# Point mutations in a minibinder designed against a Hamadaea SRPBCC domain-containing protein

The starting design was a 66-residue minibinder that laid three β-strands against a largely helical site on an SRPBCC domain-containing protein from Hamadaea. All structures were modelled, and the effects of mutations were computed rather than measured in experiments.

Target sequence: MDYLHAAVELPGVTPAEALRTFTDATAVSGWWRGQLTFEPHPGGRYQVDFSQLGSALTGRVVDYDPALRLVFTWQWDGTGPTYQVAVTPEEVEDGSRLRITHGPYSDSAEDLEERKSHEDGWAFFLPRLAAQAASVTGDEPA

Starting design: MRRRRRRRIRFIFMEVRSEELLERLRKLLNSLNAKLFVEPDGDDDYTVLVYVDRDDVREVRAFVRQ

Structure prediction before any mutation:
Amino acid sequence: MDYLHAAVELPGVTPAEALRTFTDATAVSGWWRGQLTFEPHPGGRYQVDFSQLGSALTGRVVDYDPALRLVFTWQWDGTGPTYQVAVTPEEVEDGSRLRITHGPYSDSAEDLEERKSHEDGWAFFLPRLAAQAASVTGDEPA
Amino acid sequence: MRRRRRRRIRFIFMEVRSEELLERLRKLLNSLNAKLFVEPDGDDDYTVLVYVDRDDVREVRAFVRQ
């Protein structure tokens, strides 16, 4: 069993702001291009509807602390394999780093294909998340 | 004969370095009823995320490796 790891640097963004990129519906609609349903407690819903794709990421909150981490389950359209995603902000000298841990994956052909697909999705979307976060830090409302 | 099934999707990230290649990719994806996200990344450079049924992944990856 193995885990996928991804990360993105968010200059000028606090850890709490970084984590809100996954918990704020407006943020998710921008970088992920999906509509978030988020109930902020263990057992609550974590769902992202991608109307452009005709699919939804369905899941449940496993753990949530708005300053420290979000853990949710990951399953496309309520069918097929289920994974866990952990989103953890880390304070760094000039901002924050948002870390993604996704898995676990077995050595089965299906899990290897799923892992590559998830890696490719993160590779595309995380730079968009960073670009969006950078544009907001200069214009934060009073 | 086409069967109606719940699709098992896959994302394929790629960088495409010409508009001509991008248009060839679009034709392939249309024939597969697949979709893509495209972001321009400089002159004639594109960052692409392909969204395709798992059964078509090999065909799309073979195109990219050419």

Binder residues F11, F13, F37, T47, L49 and Y51 covered a mostly nonpolar patch formed by target L53, W76, G121, F124 and F125. The backbone of the first strand was hydrogen-bonded to target S117 and D120. Around this patch, binder R8, R10 and R54 formed salt bridges with the acidic group of target E110, E113 and E114, while binder E39 paired with target R33 and R128. Each mutant was made from the current lead, initially this design, and compared with it.

1. F11->N was predicted to be beneficial. In the first strand, the phenylalanine had rested against target L53, W76 and G121. The asparagine gave up L53 and W76 but kept G121 and the backbone hydrogen bond to S117, and it added a hydrogen bond to the S117 backbone. A small polar side chain may fit this close approach to the target helix better than a ring does. Although a few contacts elsewhere were lost, including binder T47 with target F124, the mutant became the current lead.

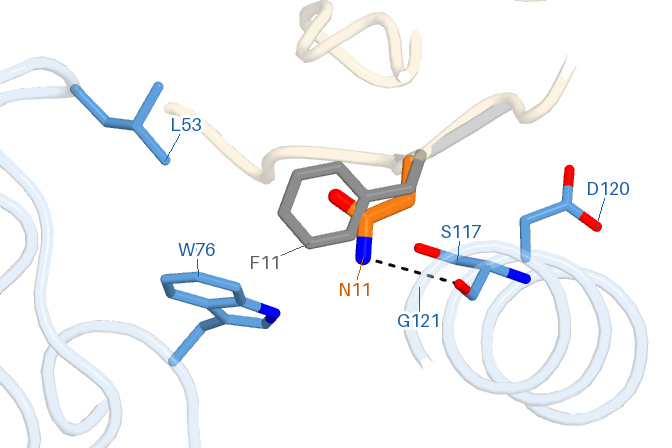
F11->N near target L53, W76, S117 and G121, with the old side chain in gray, the new one in orange and target residues in blue. Throughout, dashed lines are the polar contacts of just the one model drawn; some don't hold up in repeat predictions, and the text doesn't count them.

2. With Y51->R, predicted affinity fell sharply. The tyrosine, in the third strand, had lain against target L53. The arginine reached F50 and F125 as well, while binder L49 lost touch with target G121. These added neighbors are nonpolar, so the cost probably came from placing a charge among them without an acidic partner.

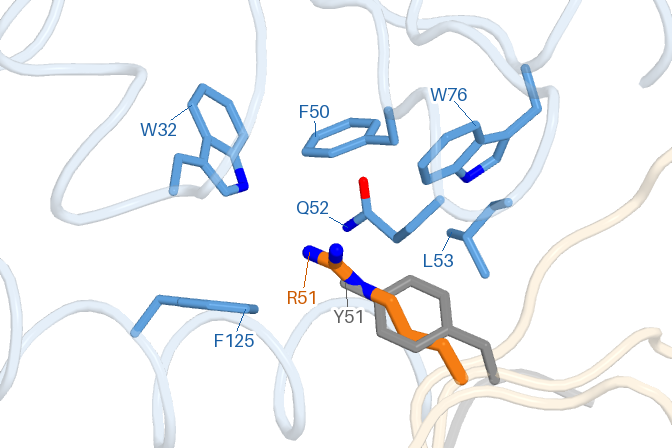
Y51->R beside target F50, L53 and F125.

3. The E39->T mutant ranked worse. From the second strand, the glutamate had formed salt bridges with target R33 and R128 and leaned against F124. The short, uncharged threonine only grazed F124 and R128, and the loss of charge pairing was the likely cause of the decline.

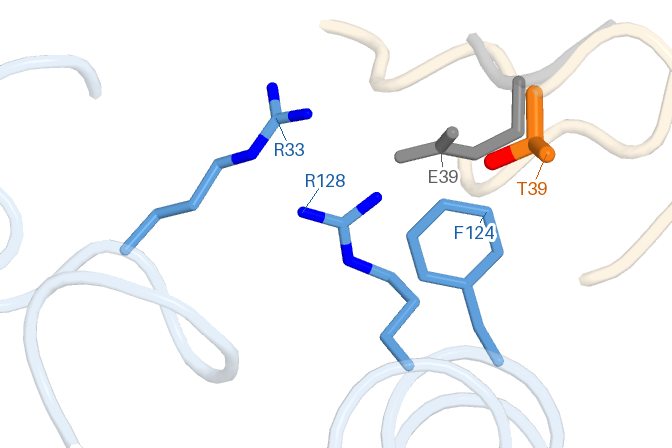
E39->T with target R33, F124 and R128.

4. L49->H was predicted to be strongly deleterious. The leucine, in the third strand, had sat at the center of the interface against target D120, G121, F124 and F125. The mutant could not be placed reliably on the target, so its contacts were unknown. A polar imidazole would plausibly be a poor match for this enclosed, hydrophobic spot.

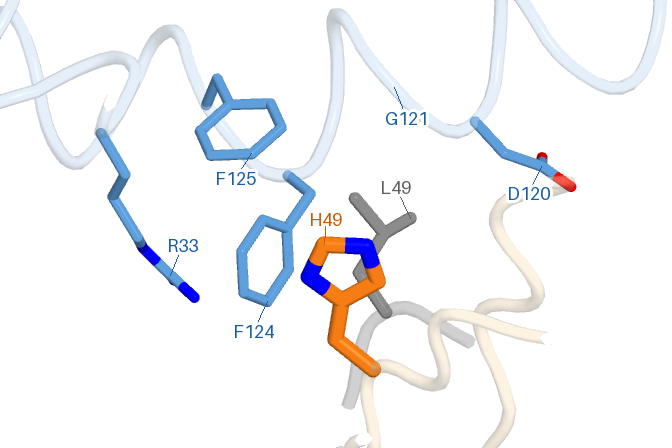
L49->H with target D120, G121, F124 and F125.

5. Predicted affinity dropped steeply with N11->Y. The tyrosine touched target W76 and G121 and kept the backbone hydrogen bond to S117, but lacked the additional bond made by the asparagine. Both aromatic residues tried here thus ranked below asparagine despite reaching W76, which suggested that bulk was unfavorable at this position.

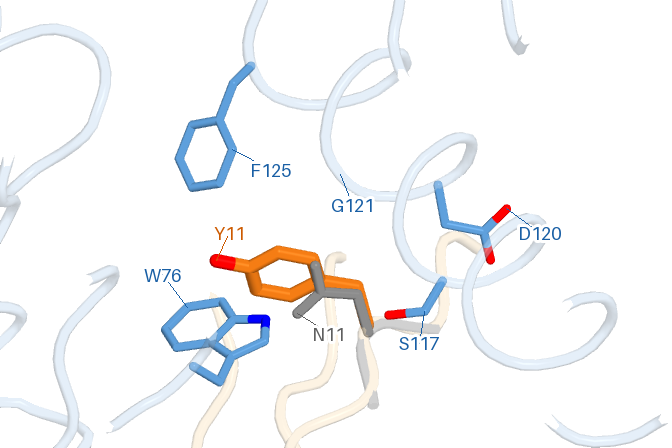
N11->Y near target W76, S117 and G121.

6. E39->D was predicted to be helpful. The aspartate preserved the salt bridges with target R33 and R128 and no longer touched F124, which binder T47 now contacted again. That T47 contact had also returned in poorer mutants, so it was unlikely to explain the gain alone. More plausibly, the shorter acid held its charge between the arginines and away from the aromatic ring. The extra hydrogen bond from binder N11 and the contact of binder L49 with target D120 disappeared, but the design, now F11->N + E39->D, became the current lead.

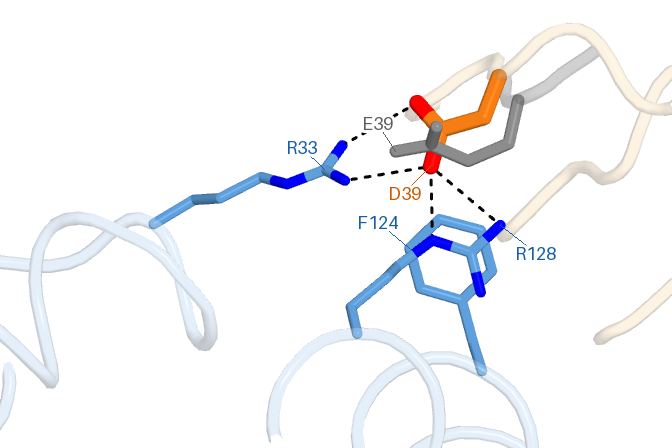
E39->D with target R33, F124 and R128.

7. F37->W was predicted to be neutral. The phenylalanine, in the second strand, had touched target R33, Q52, F124 and F125, and the tryptophan kept all but F125. The site appeared to have room for a larger ring without rewarding it, and F37 was retained.

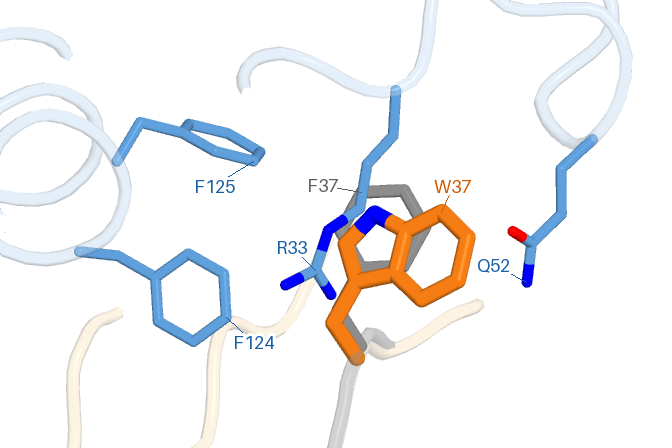
F37->W among target R33, Q52, F124 and F125.

8. F13->K was predicted to be harmful. Like the phenylalanine, the lysine made a backbone hydrogen bond from the first strand to target D120 and lay against D120, A123 and F124. It formed no salt bridge with D120, however, and binder D39 lost its bridge to target R33. A flexible, charged chain probably covered A123 and F124 less well than a flat ring.

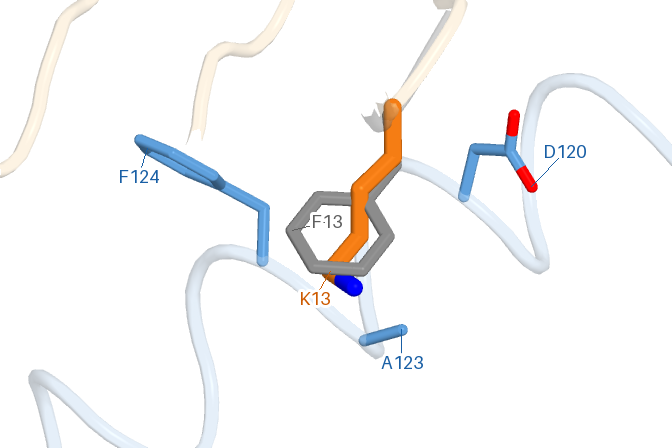
F13->K beside target D120, A123 and F124.

9. The V57->K mutant ranked far worse. The valine, in the binder's second helix, had made no stable contact with the target. The lysine gained a salt bridge with target E113, but binder R10 no longer lay against E113 and S117, and binder F13 lost target A123. The new charge may have competed with R10, or the valine may have been needed to support the binder's fold.

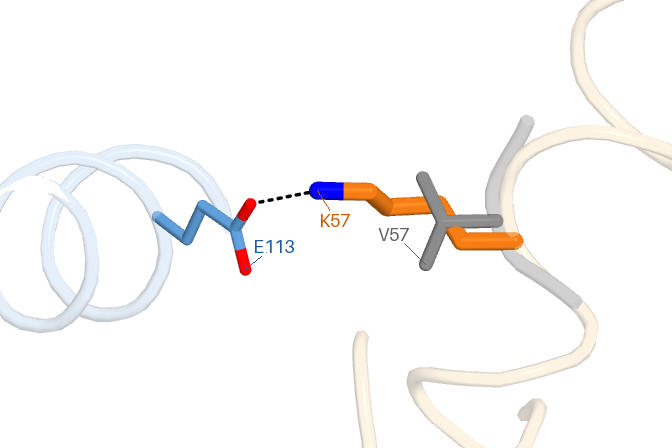
V57->K with target E113.

10. F37->L left predicted affinity essentially unchanged. The leucine kept target F124 and F125 but did not reach R33 or Q52, and binder R54 lost its salt bridge with target E113. All three hydrophobic residues tried at position 37 touched F124, so covering that ring may have mattered more than side-chain size. The current lead was kept.

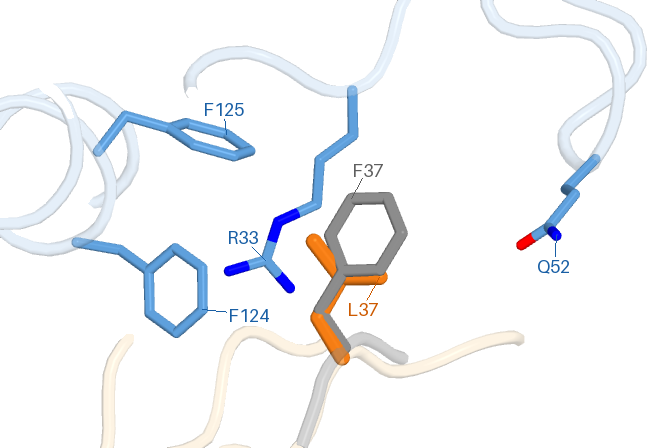
F37->L among target R33, Q52, F124 and F125.

11. Y51->R, this time in the lead containing D39, was predicted to be highly deleterious. The arginine touched only target L53, as the tyrosine had, and binder L49 again lost target G121. That loss also occurred in neutral mutants and so explained little. The similar result in both backgrounds suggested that the surface around L53 suited an uncharged ring better than a cation.

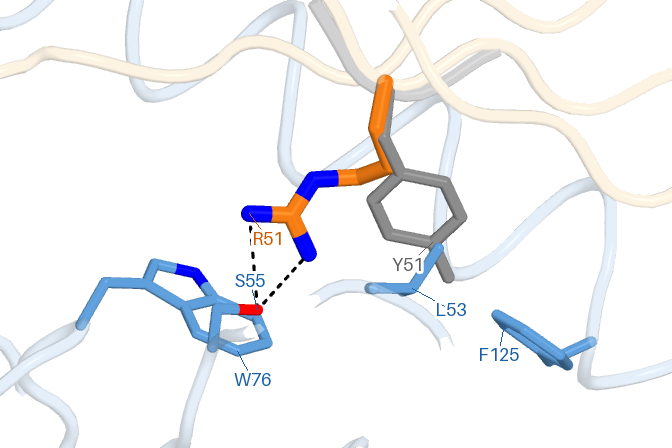
Y51->R near target L53, S55, W76 and F125.

12. Predicted affinity fell markedly with D39->L. The aspartate had bridged target R33 and R128, and without it modelling gave no dependable arrangement of the complex. Leucine cannot pair with arginine electrostatically, and together with the threonine result this pointed to a need for negative charge at position 39.

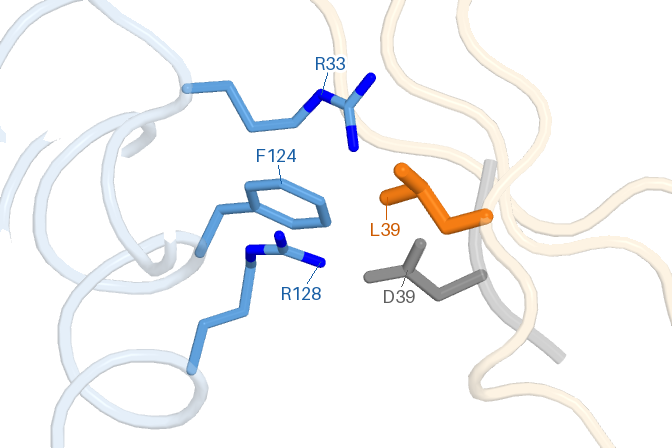
D39->L with target R33, F124 and R128.

13. T47->S was predicted to be harmless but brought no gain. The threonine, in the third strand, had rested on target F124, whereas the serine only brushed F124 and R128. The missing methyl group evidently contributed little, and the mutation was not carried forward.

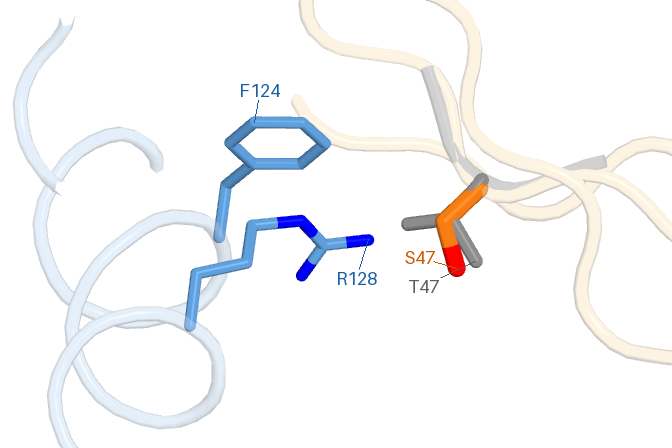
T47->S near target F124 and R128.

14. The F13->Y mutant ranked level with the current lead, which was kept. The tyrosine reproduced the backbone hydrogen bond to target D120 and the contacts with D120, A123 and F124, and its hydroxyl found no partner on the target. Set beside the lysine result, this suggested that the ring itself was the useful feature.

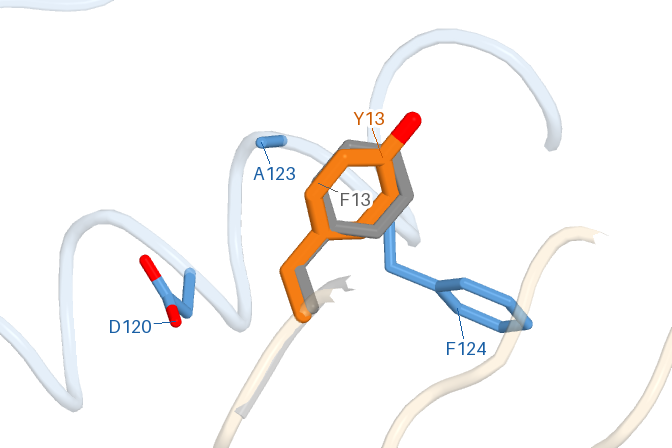
F13->Y beside target D120, A123 and F124.

15. D56->Q had no appreciable effect on predicted affinity. Neither side chain made lasting contact with the target from this position in the second helix. Removing a charge away from the interface appeared to matter little, and D56 stayed.

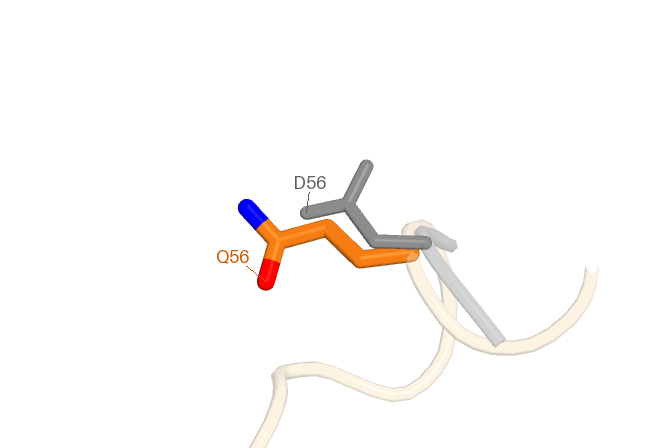
D56->Q, with no target residue close enough to be drawn.

16. L49->F was predicted to be very harmful. The phenylalanine touched the same target residues as the leucine, G121, F124 and F125, but binder N11 lost contact with G121. The larger ring may have crowded the center of the interface. Since histidine had also fared badly, the site seemed to call for the shape of leucine as well as its hydrophobicity.

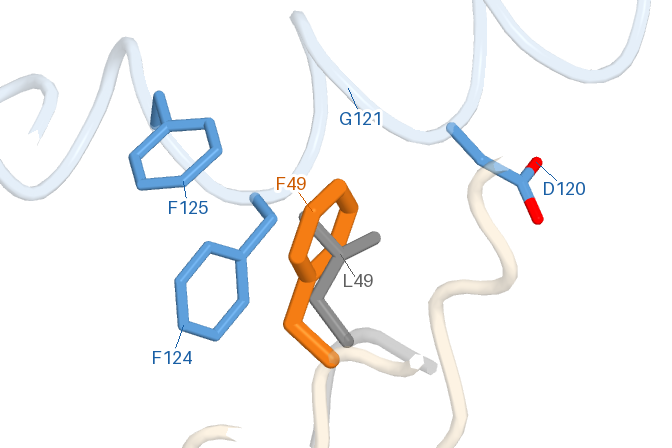
L49->F with target G121, F124 and F125.

17. With K35->I, the design ranked much worse. Both the lysine and the isoleucine lay against target L53 from the second strand, and the contacts did not account for the result. The length or charge of the lysine may have mattered, but this remained uncertain.

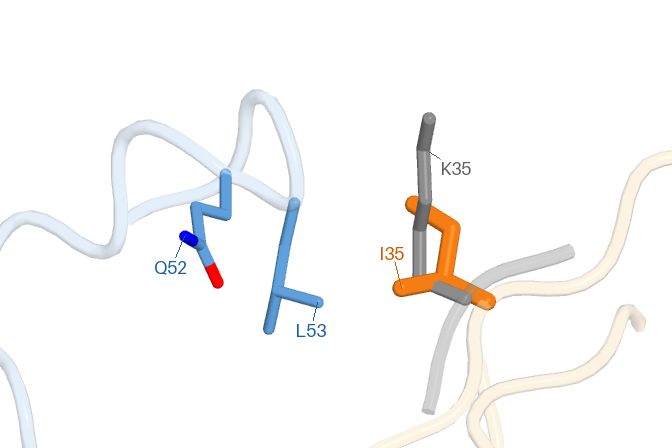
K35->I near target Q52 and L53.

18. R6->T was predicted to be neutral. The arginine, in the binder's N-terminal loop, had only skimmed target T79, and the threonine sat more closely against it. This peripheral contact apparently added little, and the mutation was not adopted.

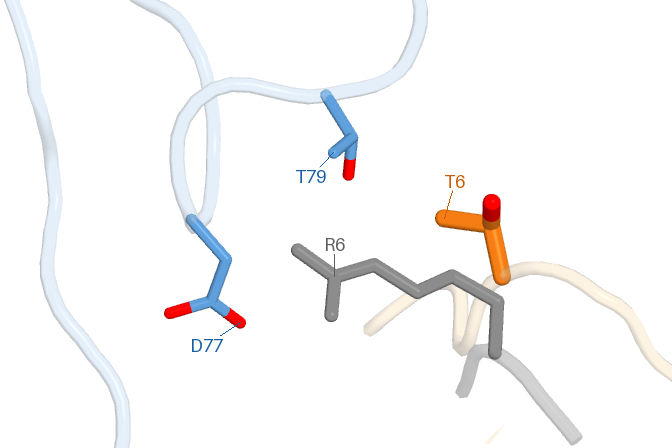
R6->T near target D77 and T79.

The best design overall was F11->N + E39->D, which ranked far above the starting design and had a confidently predicted interface.

Final design: MRRRRRRRIRNIFMEVRSEELLERLRKLLNSLNAKLFVDPDGDDDYTVLVYVDRDDVREVRAFVRQ

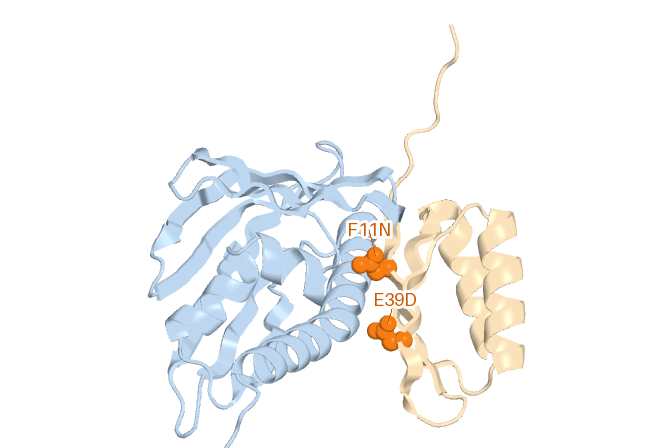
The final complex, with the target in pale blue, the binder in pale orange and the side chains that differ from the start as orange spheres.

For this target, the predictions favored a hydrophobic center flanked by matched charges. The center was best served by leucine at binder position 49 against target G121, F124 and F125, an aromatic residue at 13 over A123 and F124, and tyrosine at 51 beside L53, with K35 left in place. Position 37 accepted phenylalanine, tryptophan or leucine, and position 47 threonine or serine. Position 11 favored a small polar asparagine next to target S117 and G121, on a strand whose backbone was hydrogen-bonded to S117 and D120. Position 39 called for an acid, preferably aspartate, to pair with target R33 and R128. Binder R8, R10 and R54 met the target's acidic E110, E113 and E114, although these arginines were not varied. The predictions disfavored rings at 11 and 49, positive charge at 13, 51 and 57, isoleucine at 35, and uncharged residues at 39.